# A nanobody against a molybdopterin synthase sulfur carrier subunit

The target was the molybdopterin synthase sulfur carrier subunit of Halteria grandinella.

Target sequence: MASQTRRPVKLLYFASAKEFLGNLPSEDYALDDSIKTGADLIKSVKQRHADNTNFIAILDRSMIAINDEYVYELATVVLKGGEEVAIIPPISGG

Starting nanobody, numbered sequentially rather than by an antibody scheme: QVQLQESGGGLVQAGGSLRLSCAASGNTFSISLMGWYRQAPGKEREFVAAIFTSGRSFYADSVKGRFTISRDNAKNTVYLQMNSLKPEDTAVYYCASIDDGYWGQGTQVTVSS

The predicted pose of the binder on its target:
């Protein structure tokens, strides 16, 4: 492992995203060399949970905020390590 | 569970301003990420703005530059300052605890041209 391994990002799960992961509110998520952008990160998270179809469906509909910015185009955000990545699903209700 | 009470809605002319408030009470453990959503007649609820306990906030594109979300953590209260209001901002505005996916009862905002 190279000495330049980036620090993990912190994934923050809210509402149904948290619930479909067994009430997991957050995790540190390692950034291997295949994960360069926000899009790579979300693809990796989907692959890790590929058999959890409810979580995948919610993740596809979720707003993603990286640090303090809502990210419209995940591929445009290059991950440096140590970011907080909030996964904010639509709120069901009413 | 948390109880959310919105206030501050009303009728306003286009170009005007309103300030919405949302007081959280009961079990306030789950209010680390609070937000505002809105629902116009015949449309789905849509995201407006959210704010973390830290003050970090983010907005839907349609309201950036016009709306400001803020919070007073000591009072468990979240605010939405709405400036330069347009008729398309007409909706019921809901305060939400995004942590657990709960809504308040909503407050009507009507923007007349």
């Amino acid at each position: 492992m190279a000495s330049q391994t980036r620090r993990p990002v912190k994934l923050l799960y809210f509402a149904s995203a948290k619930e479909f992961l067994g009430n997991l509110p957050s995790e540190d998520y390692a950034l291997d060399d295949s994960i360069k952008t926000g899009a790579d990160l979300i693809k990796s998270v989907k692959q890790r949970h590929a058999d959890n179809t409810n979580f995948i469906a919610i993740l596809d509909r979720s707003m993603i905020a990286i640090n303090d910015e809502y990210v419209y185009e995940l591929a445009t955000v290059v991950l440096k390590g140590g970011e907080e990545v909030a996964i904010i699903p639509p709120i069901s209700g009413g | 569970q948390v109880q959310l009470q919105e206030s501050g809605g009303g009728l306003v002319q286009a170009g005007g301003s309103l300030r919405l408030s949302c007081a959280a009470s009961g079990n306030t453990f789950s209010i680390s990420l609070m937000g505002w959503y809105r629902q116009a007649p015949g449309k789905e609820r849509e995201f407006v703005a959210a704010i973390f306990t830290s003050g970090r906030s983010f907005y839907a594109d349609s309201v950036k530059g016009r709306f400001t979300i803020s919070r007073d953590n000591a009072k468990n209260t979240v605010y939405l300052q709405m400036n330069s209001l347009k008729p398309e901002d007409t909706a019921v505005y809901y305060c939400a605890s995004i942590d657990d996916g709960y809504w308040g009862q909503g407050t009507q905002v009507t923007v007349s041209s």

Every structure and outcome here reflects a computed prediction of the interface, not a laboratory measurement.

## The CDR loops and the target's strands

Round 1 introduced F29S/I98L. The binder's Phe29, in CDR1, had no lasting target contact, while Ile98, in CDR3, rested against the target's Ile88 and Ile91. The predicted outcome was improved engagement, and the variant became the template, the design on which further substitutions were made. Leu98 kept those contacts and added a backbone hydrogen bond to the target's Ala15, and the binder's Phe52 reached Leu12. Ser29 stayed uninvolved. Leucine may have seated CDR3 better, though neither substitution was tested alone.

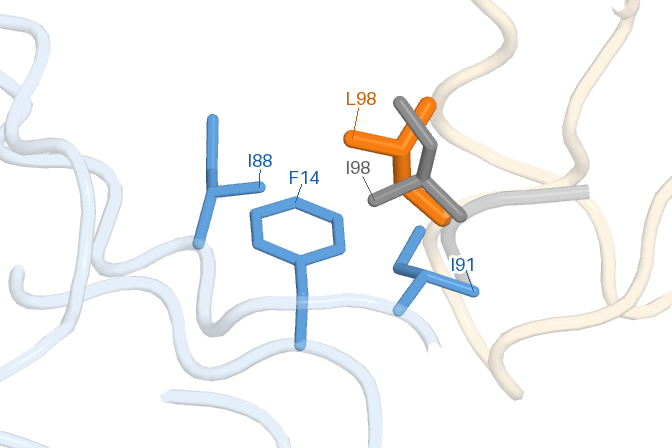
I98L beside the target's Phe14, Ile88 and Ile91, with the old side chain gray, the new one orange and target residues blue. Here and below, any dashes link polar atoms that lie close in one sampled model; some don't hold up in repeat predictions, and the text doesn't count them.

Round 2 tried F52Q/F58W in CDR2. Phe52 had touched the target's Leu12 and Phe14, and Phe58 its Ala65, Asp68 and Ile88. Predicted affinity was far lower than the template's. No reliable binding arrangement emerged. Polar glutamine may have suited the hydrophobic surface poorly, or tryptophan may have been too bulky.

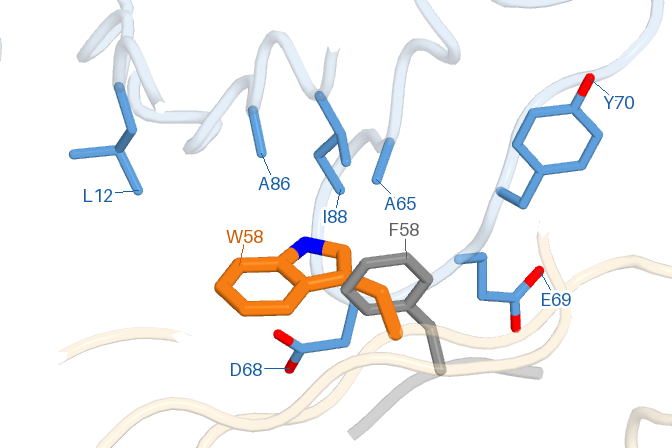
F58W near the target's Ala65, Asp68, Tyr70 and Ile88.

Consider round 3, F52Y/Y59G. Phe52 lay against the target's Leu12 and Phe14, while Tyr59 only grazed Tyr70. The pair helped modelled binding and entered the template. Tyr52 kept Leu12 but left Phe14, and Gly59 remained marginal. In the framework, Arg45 reached the target's Gly94 and Phe47 its Tyr70, while Leu98 lost Ile88 and Trp103 lost Ser92. The binder may have settled differently, but these mixed changes did not explain the gain.

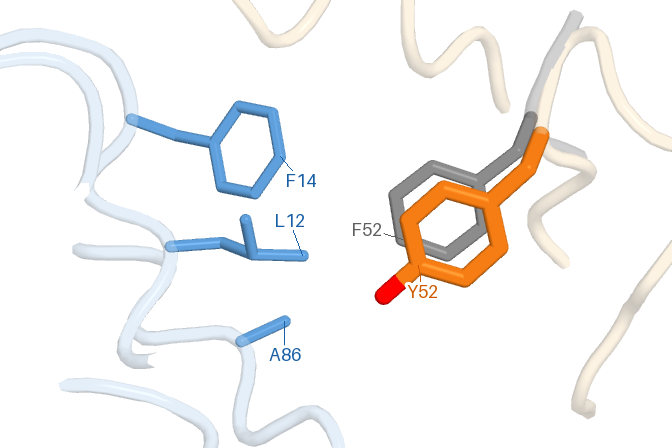
F52Y with the target's Leu12, Phe14 and Ala86.

Round 4 made L33I/F58H. Leu33, in CDR1, had packed against the target's Phe14 and Ile88, and Phe58 against Ala65, Glu69, Tyr70 and Ile88. Introducing the pair sharply lowered predicted affinity. The complex could not be modelled with confidence. Isoleucine's different branching or histidine's polarity could have disturbed the packing around Ile88.

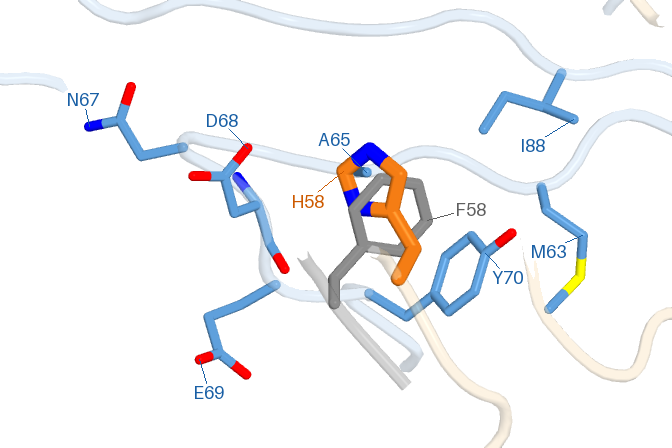
F58H among the target's Met63, Ala65, Tyr70 and Ile88.

Round 5 tested T53S, at a CDR2 position without consistent target contact. Modelled in complex, the variant seemed about as strong a binder as the template, which was retained. Ser53 also stayed clear of the target, so the missing methyl group probably mattered little.

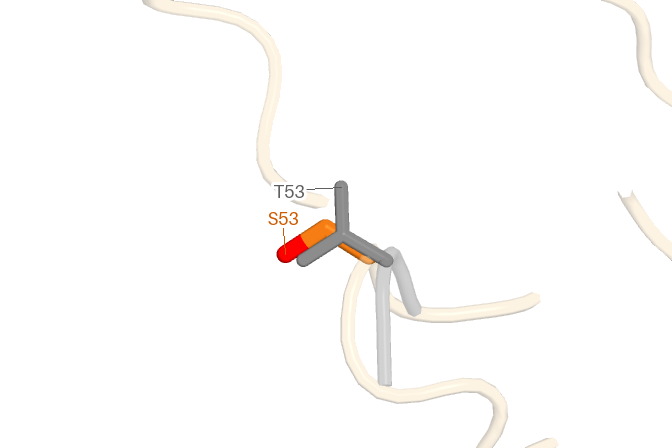
T53S, with no target residue close enough to be drawn.

## CDR2, CDR3 and the target's charged residues

Round 6 combined G59S/G101R. Gly59 had brushed the target's Tyr70, and Gly101, in CDR3, its Ala15, Ile91 and Ser92. In the model, the pair left the binder worse at binding. Ser59 remained marginal, while Arg101 packed on Ala15 and formed a salt bridge with Glu19. Leu98 regained Ile88, and Arg45 lost Gly94. Glycine permits unusual backbone angles, so replacing either one may have cost more than the salt bridge returned.

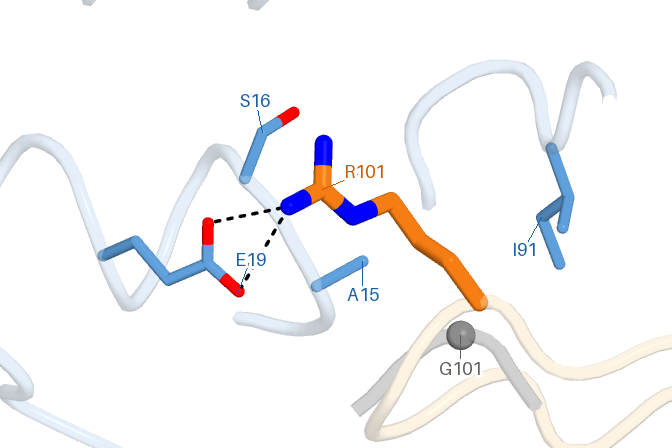
G101R near the target's Ala15, Ser16, Glu19 and Ile91.

Round 7 made F58I alone, replacing the ring that lay on the target's Ala65, Glu69, Tyr70 and Ile88. The computed result was a loss of engagement. Ile58 touched only Ala65 and Asp68. Tyr37 gained a hydrogen bond to the backbone of the target's Pro89, but Phe47 lost Tyr70, Arg45 lost Gly94, and Asp61 lost its backbone hydrogen bond to Tyr72. A shorter, branched side chain apparently could not span the site.

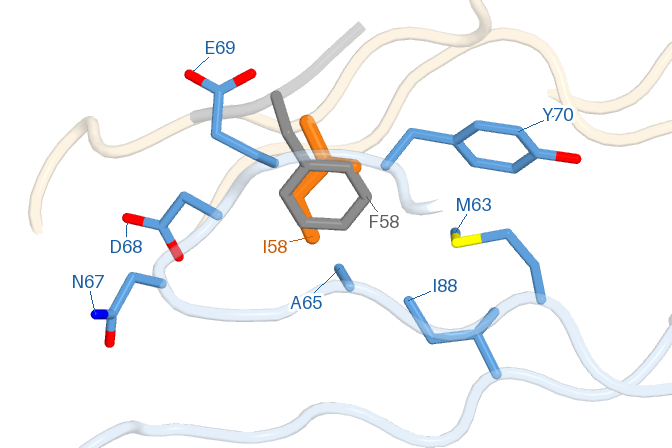
F58I with the target's Ala65, Asp68, Tyr70 and Ile88.

Round 8 replaced the same ring, with the same contacts, through F58N. Affinity was predicted to be much lower than the template's. The model found no dependable placement, plausibly because a small polar amide could not cover this largely hydrophobic patch.

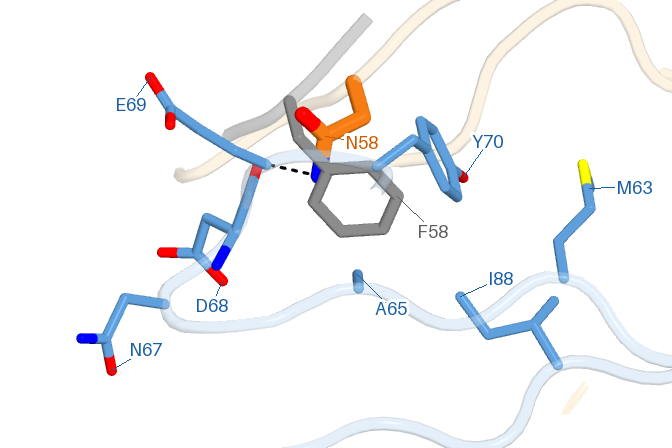
F58N facing the target's Met63, Ala65, Tyr70 and Ile88.

Next came round 9, R56K/L98Y. Arg56, in CDR2, had packed against and formed salt bridges with the target's Asp68 and Glu84. Leu98 had touched Ile91 and hydrogen-bonded through its backbone to Ala15. The pair badly hurt predicted binding. Lys56 still touched Asp68 but bridged only to Glu84. Tyr98 kept leucine's contacts and added Ile88, while Arg45 lost Gly94. Arginine's broad guanidinium group may have served the neighboring acids better than lysine's amine, though strain from the larger Tyr98 was also possible.

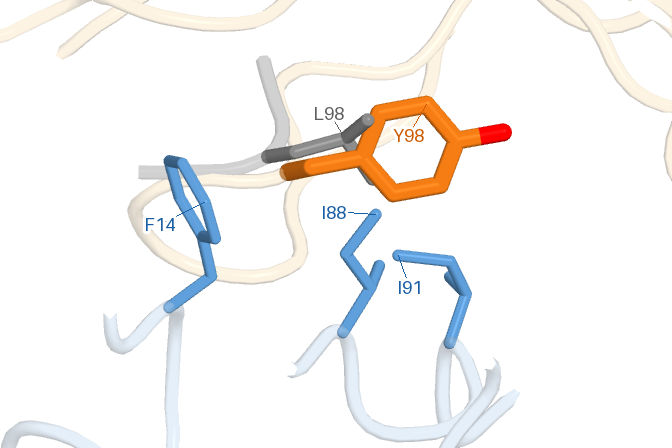
L98Y beside the target's Phe14, Ile88 and Ile91.

Round 10 brought in S57D/D100T. Ser57, in CDR2, had skimmed the target's Asp68, and Asp100, in CDR3, had formed a salt bridge with Lys18. These substitutions lowered predicted affinity. Thr100 merely grazed Ala15, and Asp57 stayed near the like-charged Asp68. Leu98 regained Ile88 and Trp103 regained Ser92, but Phe58 lost Tyr70 and Arg45 lost Gly94. The broken salt bridge was a likely cause, perhaps with some charge repulsion.

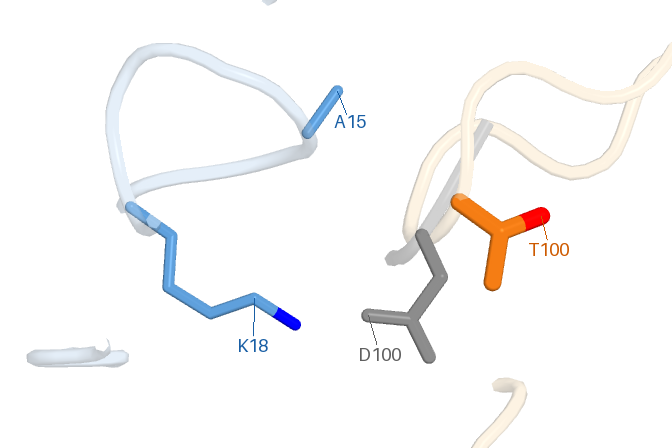
D100T with the target's Ala15 and Lys18.

## The surface around the target's Phe14 and Ile88

Round 11 paired S57N/F58R, changing the serine beside the target's Asp68 and the ring spanning Ala65, Glu69, Tyr70 and Ile88. The modelled variant seemed a far weaker binder. Its position on the target was uncertain. Despite the acids nearby, charged arginine probably replaced the ring's hydrophobic packing poorly, although Asn57 could have contributed.

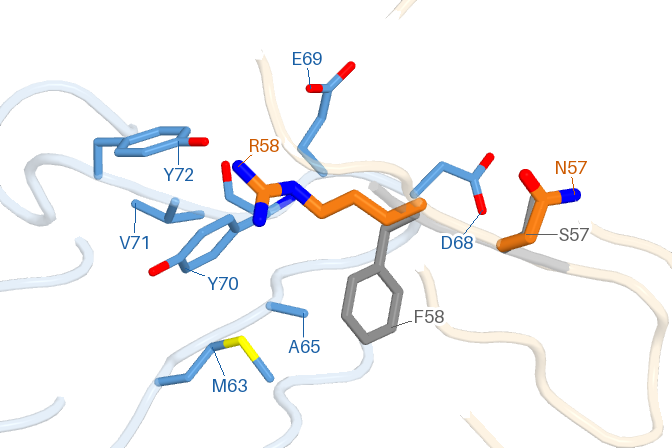
F58R and S57N, laid onto the earlier design's pose, near the target's Ala65, Asp68, Glu69 and Tyr70.

Round 12 tried L33M/F58Y. Both original residues touched the target's Ile88, Leu33 alongside Phe14 and Phe58 alongside Ala65, Glu69 and Tyr70. In the model, the pair left the binder much worse at binding. No trustworthy complex resulted. Both substitutions looked conservative, but a longer methionine or an added hydroxyl may have been too much for a close fit.

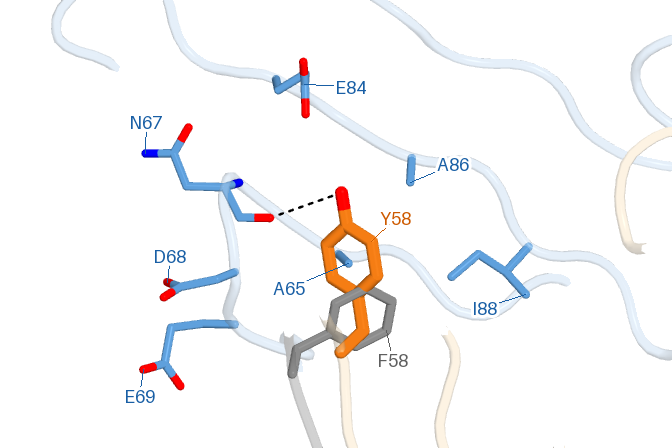
F58Y near the target's Ala65, Asp68, Glu84 and Ile88.

Round 13 made G101K alone, where glycine lightly touched the target's Ala15, Ile91 and Ser92. The predicted effect on engagement was a loss. Like arginine earlier, Lys101 packed on Ala15 and paired with Glu19, while Arg45 lost Gly94. This strengthened the inference that glycine's small size or flexibility was worth more here than a salt bridge.

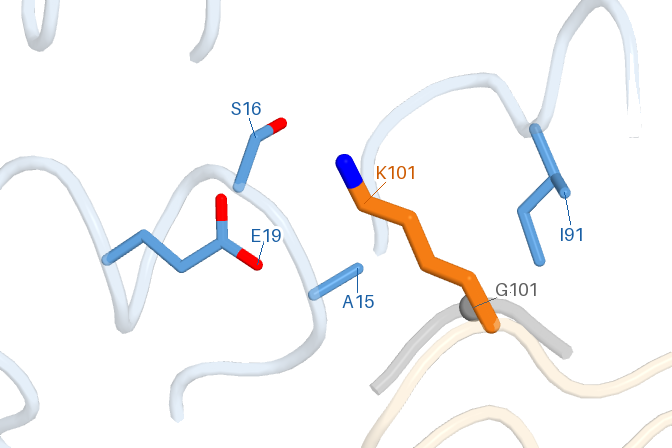
G101K near the target's Ala15, Ser16, Glu19 and Ile91.

Round 14 tested S32T in CDR1, where serine had slight contact with the target's Phe14. Predicted affinity was higher than the template's, and Thr32 was carried forward. It too only grazed Phe14, so the contacts did not explain the gain. Threonine's branching may have steadied the loop beside Leu33. Arg45 lost Gly94 here as well, suggesting that this contact was dispensable.

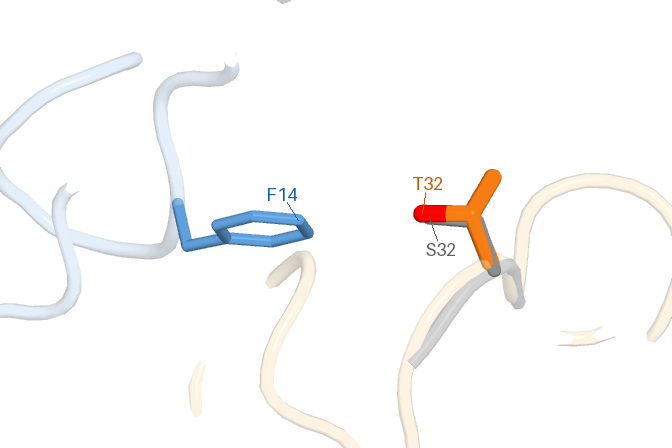
S32T beside the target's Phe14.

Round 15 turned to F58L, again exchanging the ring on the target's Ala65, Glu69, Tyr70 and Ile88. This greatly hurt modelled binding. Leu58 touched only Asp68 and Tyr70. Tyr37 gained the target's Ile91, while Arg56 lost Asn67. Like isoleucine, leucine missed Ile88, suggesting that the site needed the ring's reach and flatness as well as its hydrophobicity.

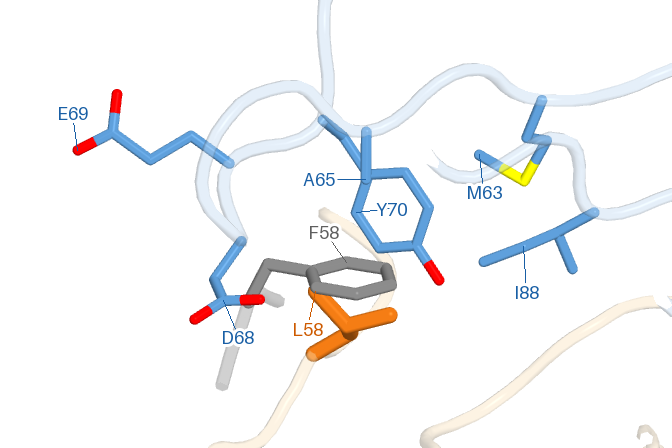
F58L with the target's Ala65, Asp68, Tyr70 and Ile88.

## CDR3 and its neighboring loops

Round 16 made D100T by itself, replacing the aspartate paired with the target's Lys18. The substitution reduced predicted affinity. Thr100 only brushed Ala15, Phe58 lost Tyr70, and Tyr37 gained Ile91. With no Asp57 to share the blame, the missing salt bridge was the likeliest explanation.

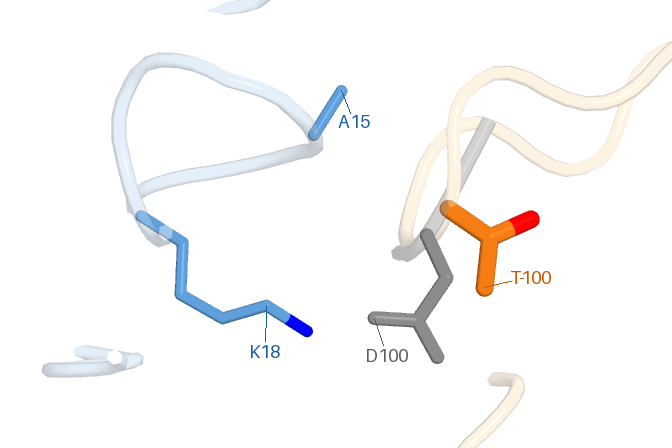
D100T near the target's Ala15 and Lys18.

Round 17 combined L33Y/L98I. Leu33 had lain against the target's Phe14 and Ile88, and Leu98 against Ile88 and Ile91, with its backbone bonded to Ala15. The modelled variant appeared a much weaker binder. It could not be placed reliably. Because the starting design had accommodated Ile98, crowding by Tyr33 was the stronger suspect, though it was not tested alone.

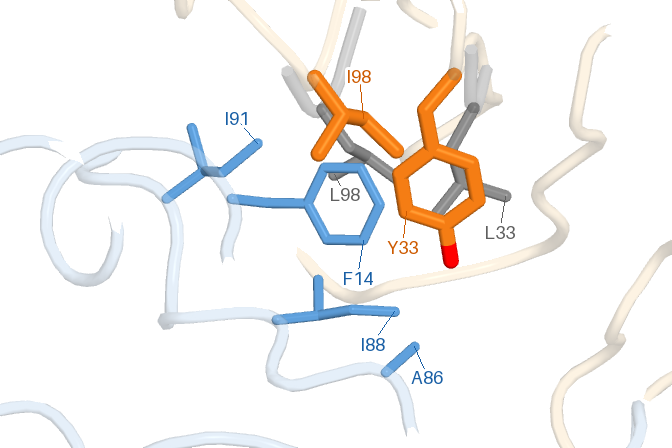
L98I and L33Y with the target's Phe14, Ala86, Ile88 and Ile91.

Round 18 tried Y52F/D99E. Tyr52 had touched the target's Leu12. Asp99, in CDR3, had packed on Phe14 and made hydrogen bonds involving the backbone with Ala15 and Lys18. In the model, the pair left binding weaker. Phe52 moved from Leu12 to Phe14, Ala65, Asp68 and Ala86, and Glu99 lost only the Lys18 bond. Tyr37 gained Ile91, but Arg56 lost Asn67, Phe58 lost Glu69, and Asp61 lost its backbone bond to Tyr72. The relocated ring or the longer acid may have unsettled these neighbors.

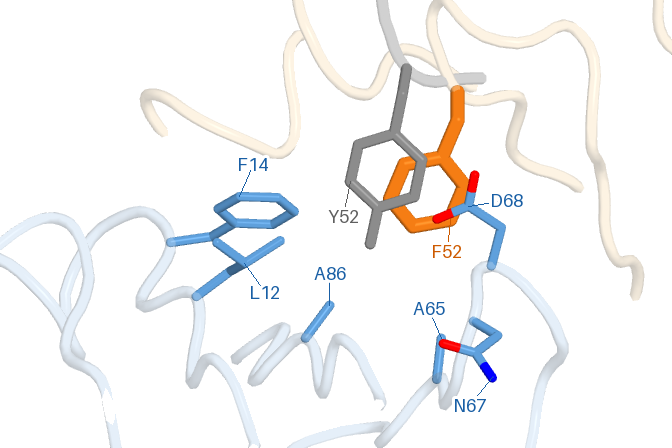
Y52F among the target's Leu12, Phe14, Ala65, Asp68 and Ala86.

Round 19 made L33V, shortening the side chain that met the target's Phe14 and Ile88. The predicted outcome was a large loss of engagement. No credible binding arrangement remained. Alongside the paired isoleucine, methionine and tyrosine variants, this suggested that the site required leucine's particular length and shape.

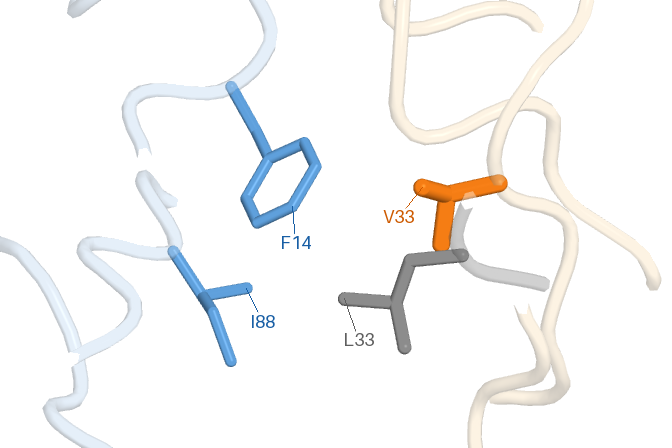
L33V with the target's Phe14 and Ile88.

## What the predictions favor at this interface

The best design carried F29S/S32T/F52Y/Y59G/I98L. It was predicted to bind far better than the starting nanobody, with a confidently modelled interface.

Best design: QVQLQESGGGLVQAGGSLRLSCAASGNTSSITLMGWYRQAPGKEREFVAAIYTSGRSFGADSVKGRFTISRDNAKNTVYLQMNSLKPEDTAVYYCASLDDGYWGQGTQVTVSS

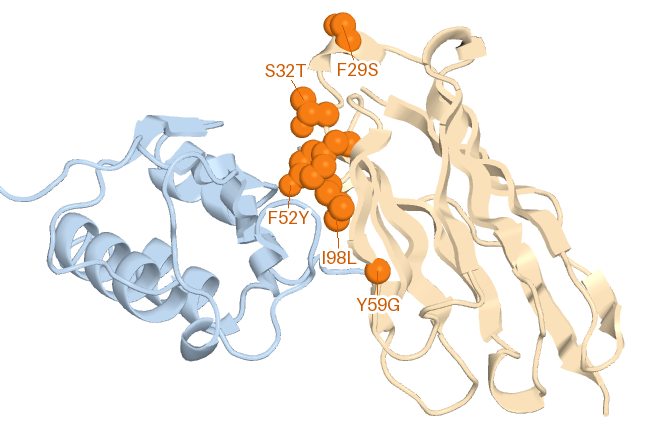
The whole final complex, with the target pale blue, the binder pale orange and side chains that differ from the start as orange spheres.

The predictions favored closely fitted hydrophobic side chains around the target's Ile88: leucine at binder position 33, reaching Phe14, and phenylalanine at 58, spanning to Ala65 and Tyr70. Every variant altering either lost predicted affinity. Leu98 against Ile88 and Ile91 and Tyr52 against Leu12 extended this patch, though both arrived in paired substitutions. Thr32 was preferred to serine.

Around this core, the predictions favored Asp100 opposite the target's Lys18 and, less certainly, Arg56 between Asp68 and Glu84 and Asp99 against Phe14 and Ala15. The framework's Phe47, Asp61 and Trp103 met the target's Met63, Tyr72 and C-terminal tail, respectively, but were never varied. The changes to avoid were even conservative-looking replacements at 33 and 58, removal of the charge at 100, and trading Gly101 for a long basic side chain to reach Glu19.